# Nanobody mutations against ketopantoate hydroxymethyltransferase

The target was ketopantoate hydroxymethyltransferase from Paenibacillus.

Target sequence: MDQEILNDLALHLNSRITKVVLNGVYEITDFIVKEVTASTVVLNFLIPADDVSLVTLIEVKGDNLRISSKPVNVPITSDNLMLETFDITEVTN

Starting nanobody, numbered sequentially along the chain: EVQLVESGGGLVQPGGSLRLSCAASGFTISNYAMSWVRQAPGKGLEWIGTIFTDGWIVYNPSLKSLVTISRDNSKNTLYLQMNSLRAEDTATYYCAAGPDDHAWALWGSGAYWGQGTTVTVSS

The two are predicted to dock like this:
Amino acid sequence: MDQEILNDLALHLNSRITKVVLNGVYEITDFIVKEVTASTVVLNFLIPADDVSLVTLIEVKGDNLRISSKPVNVPITSDNLMLETFDITEVTN
Amino acid sequence: EVQLVESGGGLVQPGGSLRLSCAASGFTISNYAMSWVRQAPGKGLEWIGTIFTDGWIVYNPSLKSLVTISRDNSKNTLYLQMNSLRAEDTATYYCAAGPDDHAWALWGSGAYWGQGTTVTVSS
């Protein structure tokens, strides 16, 4: 599969992502980085310690769309700098 | 004891190049997502890039043309090559080790980071 098509799929995925949601309630819409490089969507964002003290669920969402959902157990004692990636790859095996 | 020690910082002229090192002890860097992060004076943290356990590297797109991350597993050392340095690249540079579960914590809970090495770009 041509790298151009994998890049187009990643661009489409990035266009569908609108927010990260913590614990089902706290929304992050201001990304430090929200970009595509090659066939990977890269999200870089800050979890402010003043607003969140424990993260038990991280979701990546779009309009009427859940893209990913991860149960976690992350205490937030200082601002956390986060990185989430989605890599679009061809599986040929 | 887990330790990360950054080195290679210093004063460099604009347009110059610099290679930073991050020596790890107490753990094997090939088992962790390894990142470079910088902080300019009076500014917030800026992610530079991450190398994952399988060798895949993701860069901050705004810095991708200026930097190269590599590692030498036999020396348990992470590197940052910086080229065409500018005054705005003046910062303290940190290396960080985090879980290789998609590297969602570069700084904060579950991550380790060093003391930093300072790079000053000035004529």
């Amino acid at each position: 599969m041509d790298q151009e098509i994998l890049n187009d799929l990643a661009l489409h995925l990035n266009s569908r992502i609108t927010k990260v949601v913590l614990n089902g309630v706290y929304e992050i819409t201001d990304f430090i980085v929200k970009e595509v490089t090659a066939s990977t969507v890269v999200l870089n964002f800050l979890i402010p310690a003043d607003d969140v003290s424990l993260v038990t669920l991280i979701e990546v969402k779009g309009d009427n769309l859940r893209i990913s959902s991860k149960p976690v157990n992350v205490p937030i004692t200082s601002d956390n700098l986060m990185l989430e990636t989605f890599d679009i790859t061809e599986v040929t095996n | 004891e887990v330790q990360l020690v950054e080195s290679g910082g210093g004063l460099v002229q604009p347009g110059g190049s610099l290679r930073l090192s991050c020596a790890a002890s107490g753990f094997t860097i090939s088992n962790y997502a390894m990142s470079w992060v910088r902080q300019a004076p009076g500014k917030g943290l800026e992610w530079i890039g991450t190398i994952f356990t399988d060798g895949w590297i993701v860069y901050n797109p705004s810095l991708k043309s200026l930097v190269t991350i590599s590692r030498d597993n036999s020396k348990n050392t992470l590197y940052l090559q910086m080229n065409s340095l500018r005054a705005e690249d003046t910062a303290t540079y940190y290396c960080a080790a985090g879980p290789d579960d998609h590297a969602w914590a570069l700084w904060g809970s579950g991550a380790y980071w060093g003391q930093g090495t300072t790079v000053t770009v000035s004529s």

Every structure and outcome here was computed, so statements about binding are predictions rather than measurements.

## 1. G108L

The first mutation, G108L, ranked far lower than the starting design, our baseline. Gly108, in the binder's CDR3 loop, only grazed Asn80 in a loop of the target. With leucine there, the nanobody had no reliable modeled placement, perhaps because the side chain lacked room.

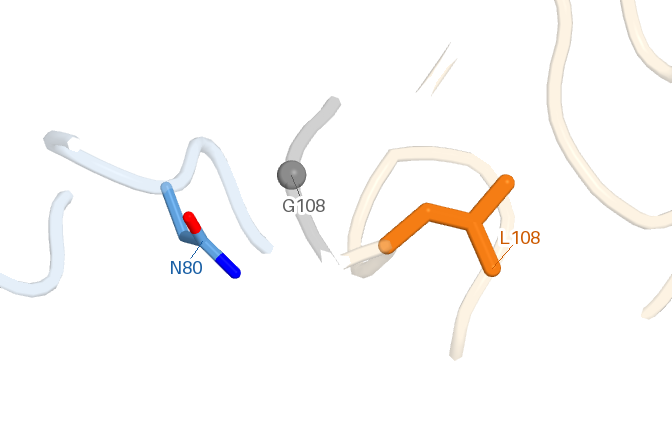
G108L near target Asn80, with the old residue in gray, the new one in orange and the target in blue. Dashes in these pictures mark polar contacts in a single prediction; the description keeps to bonds found in a majority of the models.

## 2. F52L

F52L, in CDR2, was computed to be unfavorable. The phenylalanine had lightly touched the target's Leu83 and Thr85, and the leucine variant could not be placed with confidence. Such faint contacts explain little, though the ring may have supported nearby binder residues.

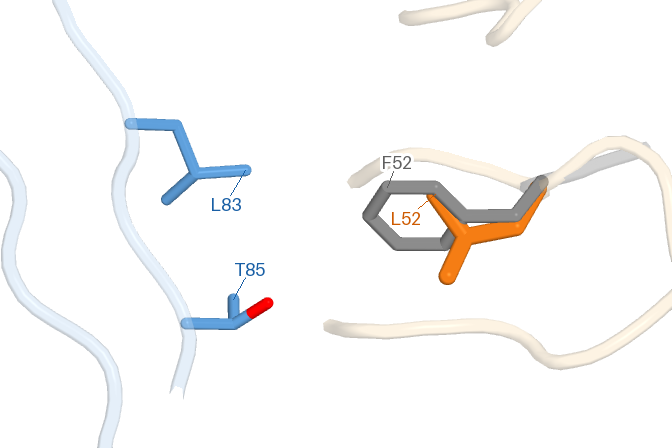
F52L laid onto the baseline pose, beside target Leu83 and Thr85.

## 3. G108V

Back in CDR3, G108V was strongly disfavored by the calculation. Glycine's light touch on target Asn80 gave way to an uncertain complex. Valine is smaller than leucine, but it branches right beside the backbone, so it could still have crowded the loop.

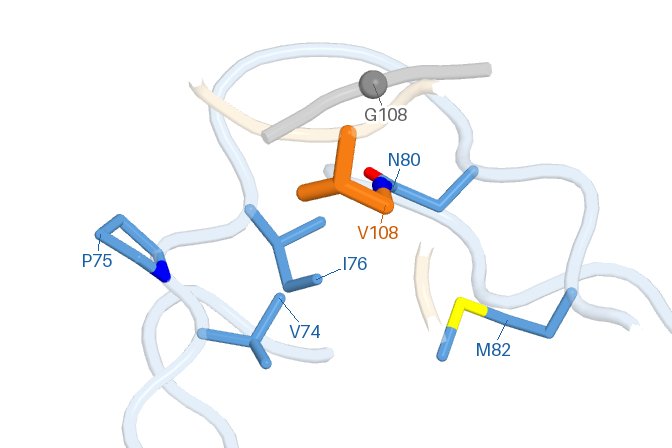
G108V with target Val74, Pro75, Asn80 and Met82.

## 4. G108S

G108S ranked far below the baseline. Even this small, polar replacement for the glycine beside target Asn80 left no dependable pose. That suggested bulk was only part of the story: glycine allows backbone angles that other residues find costly, and the loop may have relied on them.

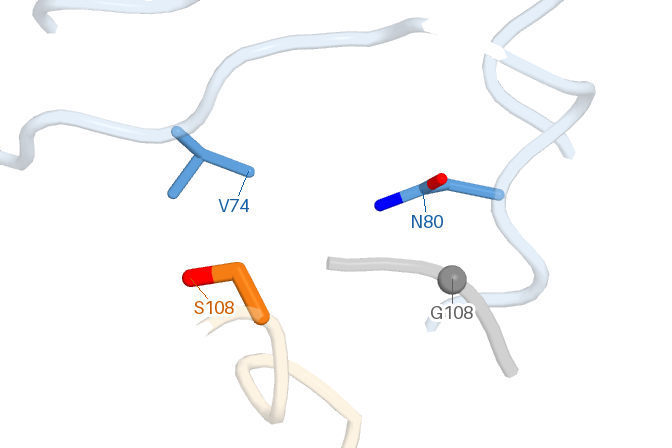
G108S overlaid on the baseline pose, near target Val74 and Asn80.

## 5. W56S

W56S, in CDR2, ranked higher and became the baseline. The tryptophan had rested against the target's Thr40 and Asp87, whereas serine made no lasting contact with the target. Lost contacts alone cannot explain a gain. One possibility is that removing the large ring let the rest of the binder settle more comfortably.

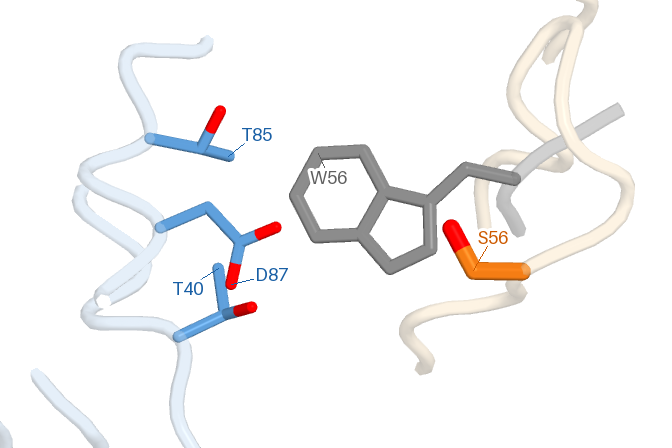
W56S with target Thr40, Thr85 and Asp87.

## 6. G108N

With Ser56 carried forward, G108N was computed to be highly unfavorable. In this baseline, the binder's Gly108 skimmed the target loop at Ser78, Asp79 and Asn80. An asparagine could in principle hydrogen bond to such polar neighbors, yet no convincing complex emerged.

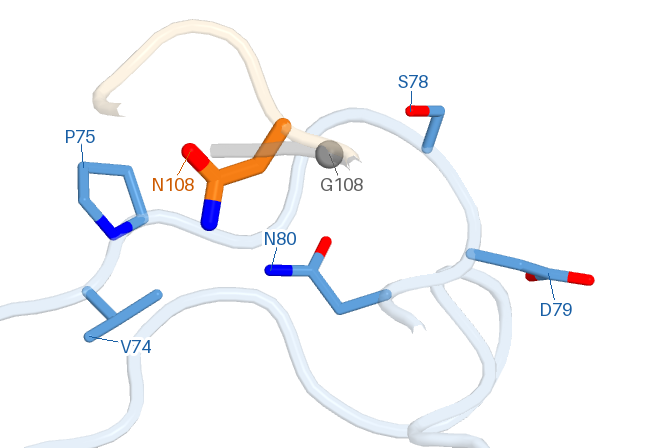
G108N beside target Ser78, Asp79 and Asn80.

## 7. G108P

Next came G108P, which ranked lower. Proline packed against target Asn80, which glycine had only brushed, and the binder's Ser109 gained a hydrogen bond to that same residue. So added contact did not make a better design. Proline's ring restricts the backbone, and that may have cost more than the contacts returned.

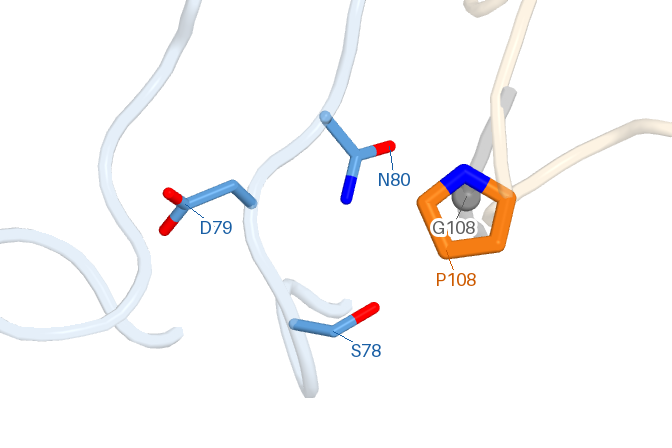
G108P with target Ser78, Asp79 and Asn80.

## 8. L106E

L106E, in CDR3, was heavily disfavored by the calculation. Leu106 had done two jobs: its backbone hydrogen bonded to the backbone of target Leu81, and its side chain lay against Leu81 and Leu83 on that strand. The glutamate variant had no trustworthy pose, plausibly because a charge sits poorly against two leucines.

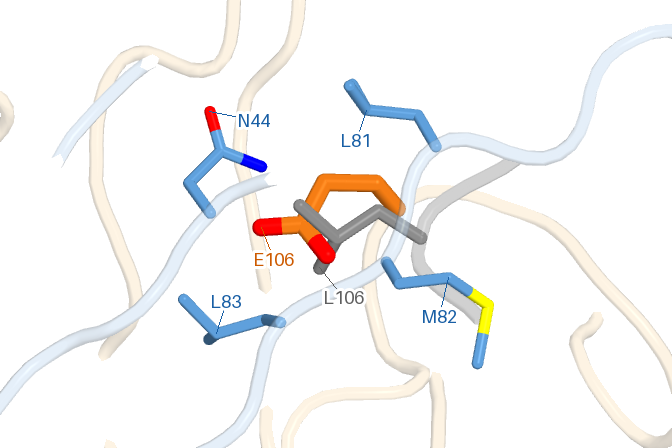
L106E laid onto the baseline pose, with target Asn44, Leu81, Met82 and Leu83.

## 9. A103N

A103N, also in CDR3, ranked about level with the baseline and was not kept. Alanine had made a hydrogen bond from its backbone to target Lys70 and had packed against Glu84. Asparagine leaned on Lys70 instead, in what looked like an even trade.

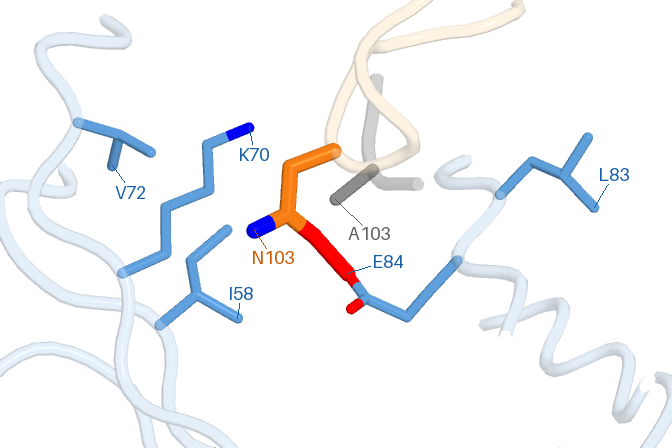
A103N among target Ile58, Lys70 and Glu84.

## 10. S109L

In this step, S109L ranked much lower. Ser109 had tied CDR3 to the target's loop, with its hydroxyl hydrogen bonded to the backbone of Pro75 and its own backbone to Asn80. Leucine is larger and has no hydroxyl, which may be why the variant could not be reliably positioned.

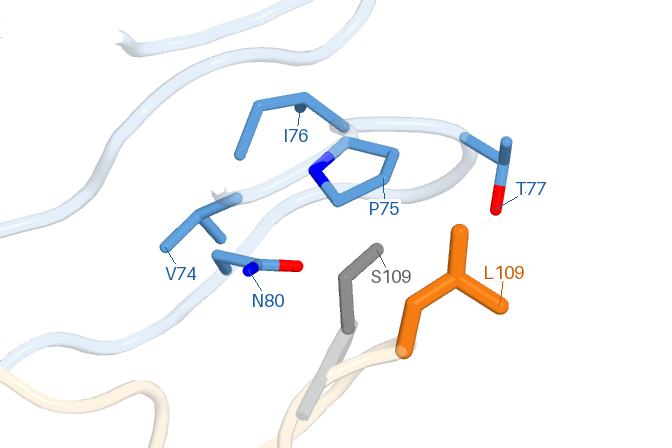
S109L near target Pro75, Ile76, Thr77 and Asn80.

## 11. L106K

L106K was computed to be very unfavorable. Leucine's hold on target Leu81 and Leu83 was replaced by no well-defined arrangement. Both a negative and a positive charge had now fared badly here, which pointed to the loss of a hydrophobic fit more than to the sign of the charge.

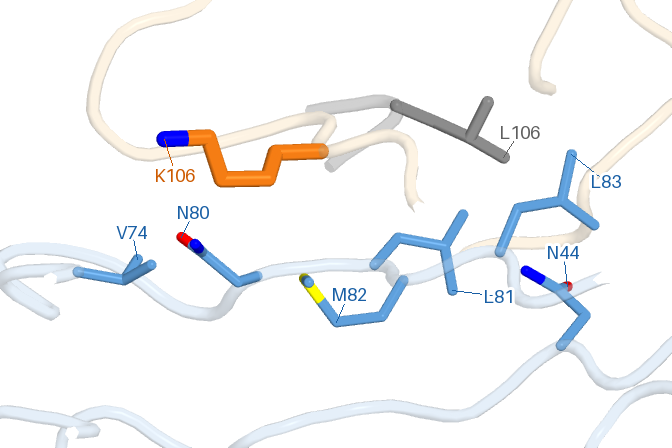
L106K with target Asn44, Leu81, Met82 and Leu83.

## 12. L106F

At the same position, L106F ranked far lower than the baseline. Phenylalanine is hydrophobic, like the leucine that lay against target Leu81 and Leu83, yet its modeled complex was unreliable. Shape apparently mattered too, and a broad, rigid ring may not have fit where leucine did.

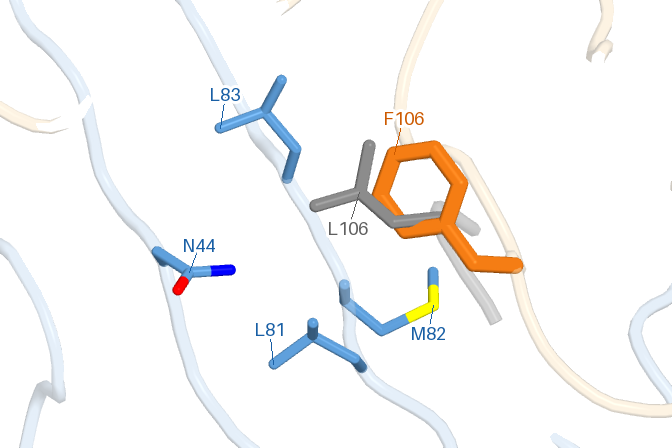
L106F beside target Asn44, Leu81, Met82 and Leu83.

## 13. G108Q

G108Q was sharply disfavored by the calculation. Glutamine put a long, flexible, polar side chain where glycine had skirted target Ser78, Asp79 and Asn80, and the binder's placement became uncertain. Reaching farther than asparagine seemed to offer no remedy.

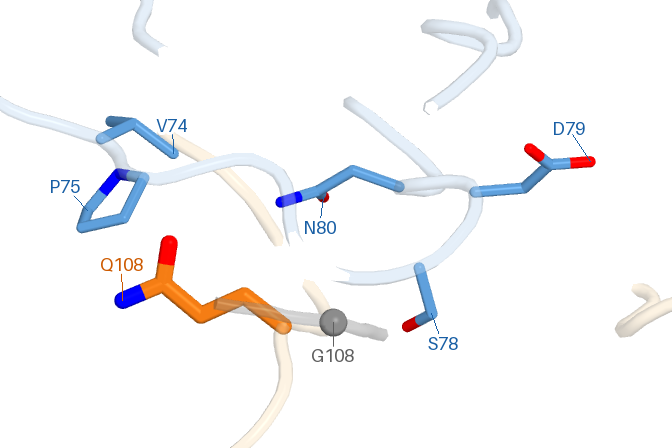
G108Q near target Pro75, Ser78, Asp79 and Asn80.

## 14. L106P

With L106P, the design ranked much lower. Leucine had paired with the backbone of target Leu81 and covered Leu81 and Leu83, while the proline variant found no credible pose. Proline lacks a backbone amide hydrogen and suits strand pairing poorly, so it may have disturbed both roles.

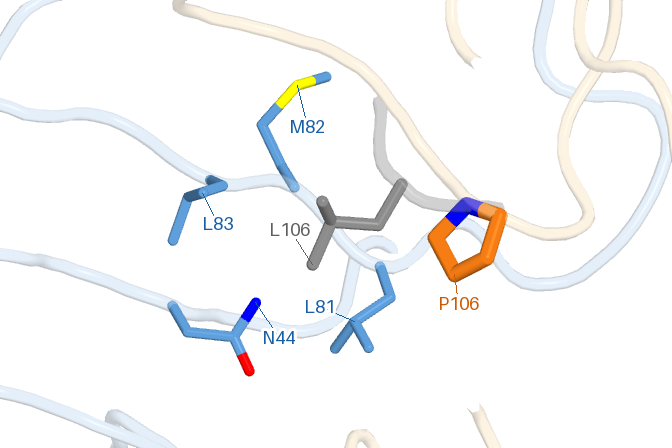
L106P with target Asn44, Leu81, Met82 and Leu83.

## 15. W104I

W104I, in CDR3, was favored by the calculation and joined W56S in the baseline. Both tryptophan and isoleucine made a backbone hydrogen bond to the backbone of target Leu83, so the contacts did not explain the gain. Isoleucine tends to favor extended conformations, and it may have steadied this stretch alongside the target's strand.

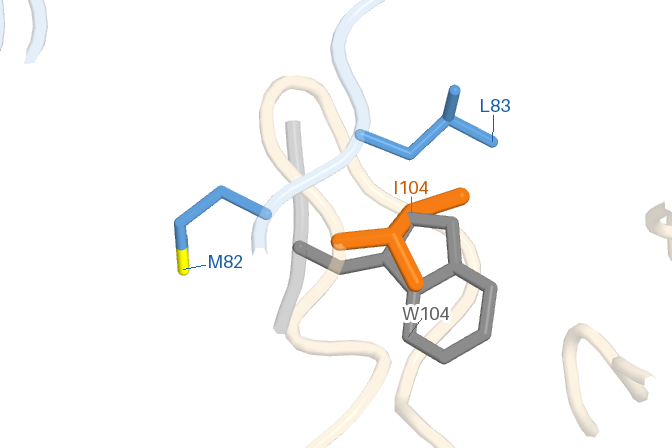
W104I beside target Met82 and Leu83.

## 16. I104D

From that baseline, I104D ranked far lower, and isoleucine stayed. Aspartate formed a salt bridge with target Lys70, but the backbone hydrogen bond to Leu83 disappeared. A salt bridge can look attractive in isolation. Here it apparently could not make up for the lost pairing between backbones.

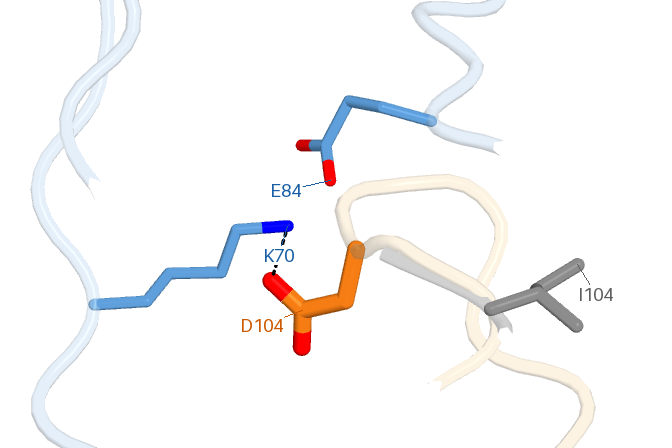
I104D with target Lys70 and Glu84, the previous binder laid onto the new pose.

## 17. S109E

S109E was computed to be strongly unfavorable. Serine had hydrogen bonded to the target's Pro75 backbone and Asn80, and with glutamate the complex was poorly defined. Like leucine, charged glutamate is larger than serine and cannot donate a side-chain hydrogen bond, so the two may have shared a cause.

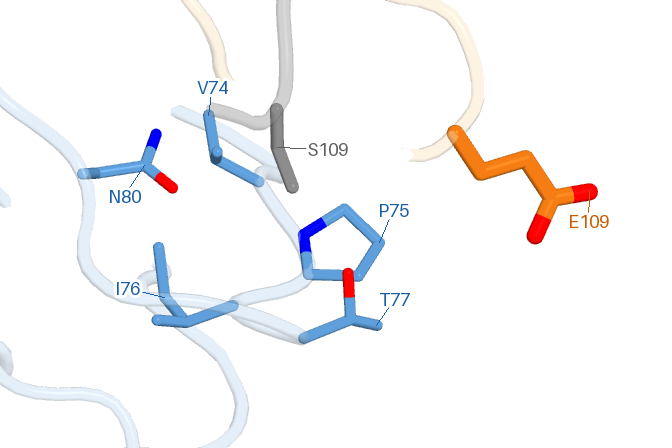
S109E overlaid on the baseline pose, near target Pro75, Thr77 and Asn80.

## 18. G108N

G108N, now in a binder carrying both Ser56 and Ile104, again ranked far below the baseline. Glycine still brushed target Ser78, Asp79 and Asn80, and asparagine again gave no secure placement. The change at position 104 had evidently not relaxed the constraint here.

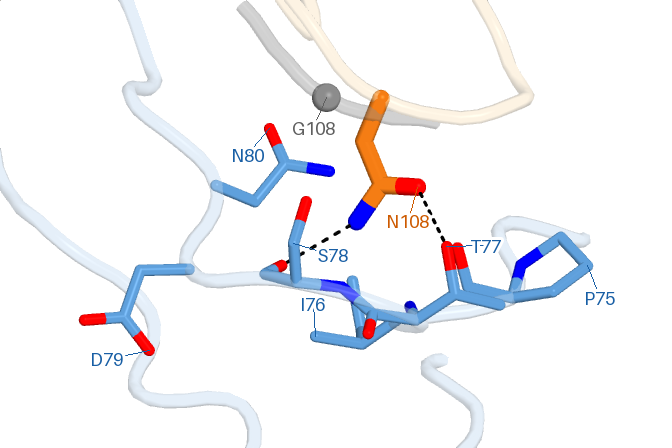
G108N alongside target residues Pro75 through Asn80.

## 19. A103L

A103L was computed to be favorable and was kept. In this baseline, alanine only grazed the target's Ile58, Met82, Leu83 and Glu84. Leucine packed against Ile58, Lys70, Met82 and Glu84, probably using the hydrocarbon stems of the charged residues along with the two hydrophobic ones. Asparagine, similar in size but polar, had brought no gain on an earlier baseline. Elsewhere, the binder's Trp47 gained packing against target Val33, and its Ile104 against target Leu83.

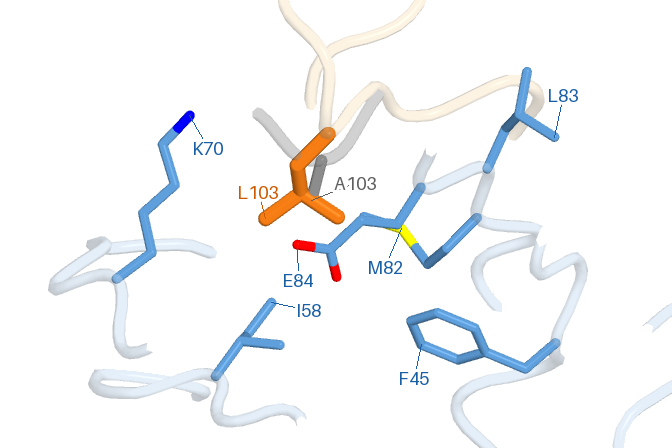
A103L among target Phe45, Ile58, Lys70, Met82 and Glu84.

## The best design and what the predictions favor

The best design carried W56S/A103L/W104I and ranked far higher than the start.

Final sequence: EVQLVESGGGLVQPGGSLRLSCAASGFTISNYAMSWVRQAPGKGLEWIGTIFTDGSIVYNPSLKSLVTISRDNSKNTLYLQMNSLRAEDTATYYCAAGPDDHLIALWGSGAYWGQGTTVTVSS

Its interface was predicted with moderate confidence. CDR3 ran along a target strand, backbone to backbone: the binder's His102 paired with target Thr85, Ile104 with Leu83, and both Leu106 and Trp107 with Leu81. The binder's Asp101 also formed a salt bridge with target Lys70, and its Ala105 rested on target Met82.

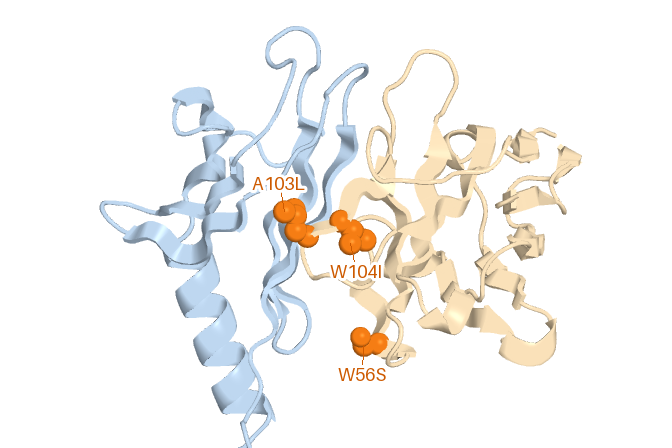
The final complex, with the target in pale blue, the binder in pale orange and the side chains of W56S/A103L/W104I as orange spheres.

So what does this target want from a binder? The predictions favor a CDR3 that pairs with the strand from Leu81 to Thr85 and covers it with aliphatic side chains. That means leucine at binder position 103 to reach target Ile58 and Met82, isoleucine at 104, and leucine at 106 against target Leu81 and Leu83. Where CDR3 passes the target's loop, they favor glycine at 108 and a small hydrogen bond donor, serine, at 109.

In CDR2, they favor phenylalanine over leucine at 52 and serine over tryptophan at 56. The binder's Trp47, Thr50, Val58 and Pro61 together covered target Val33, Glu35, Val42, Asn44 and Leu83, although no step tested alternatives there.

The changes to avoid, by these predictions, are a charge, an aromatic ring or proline at 106, aspartate at 104, a larger side chain at 109, and every replacement tried for Gly108, however slight that glycine's contact with the target may look.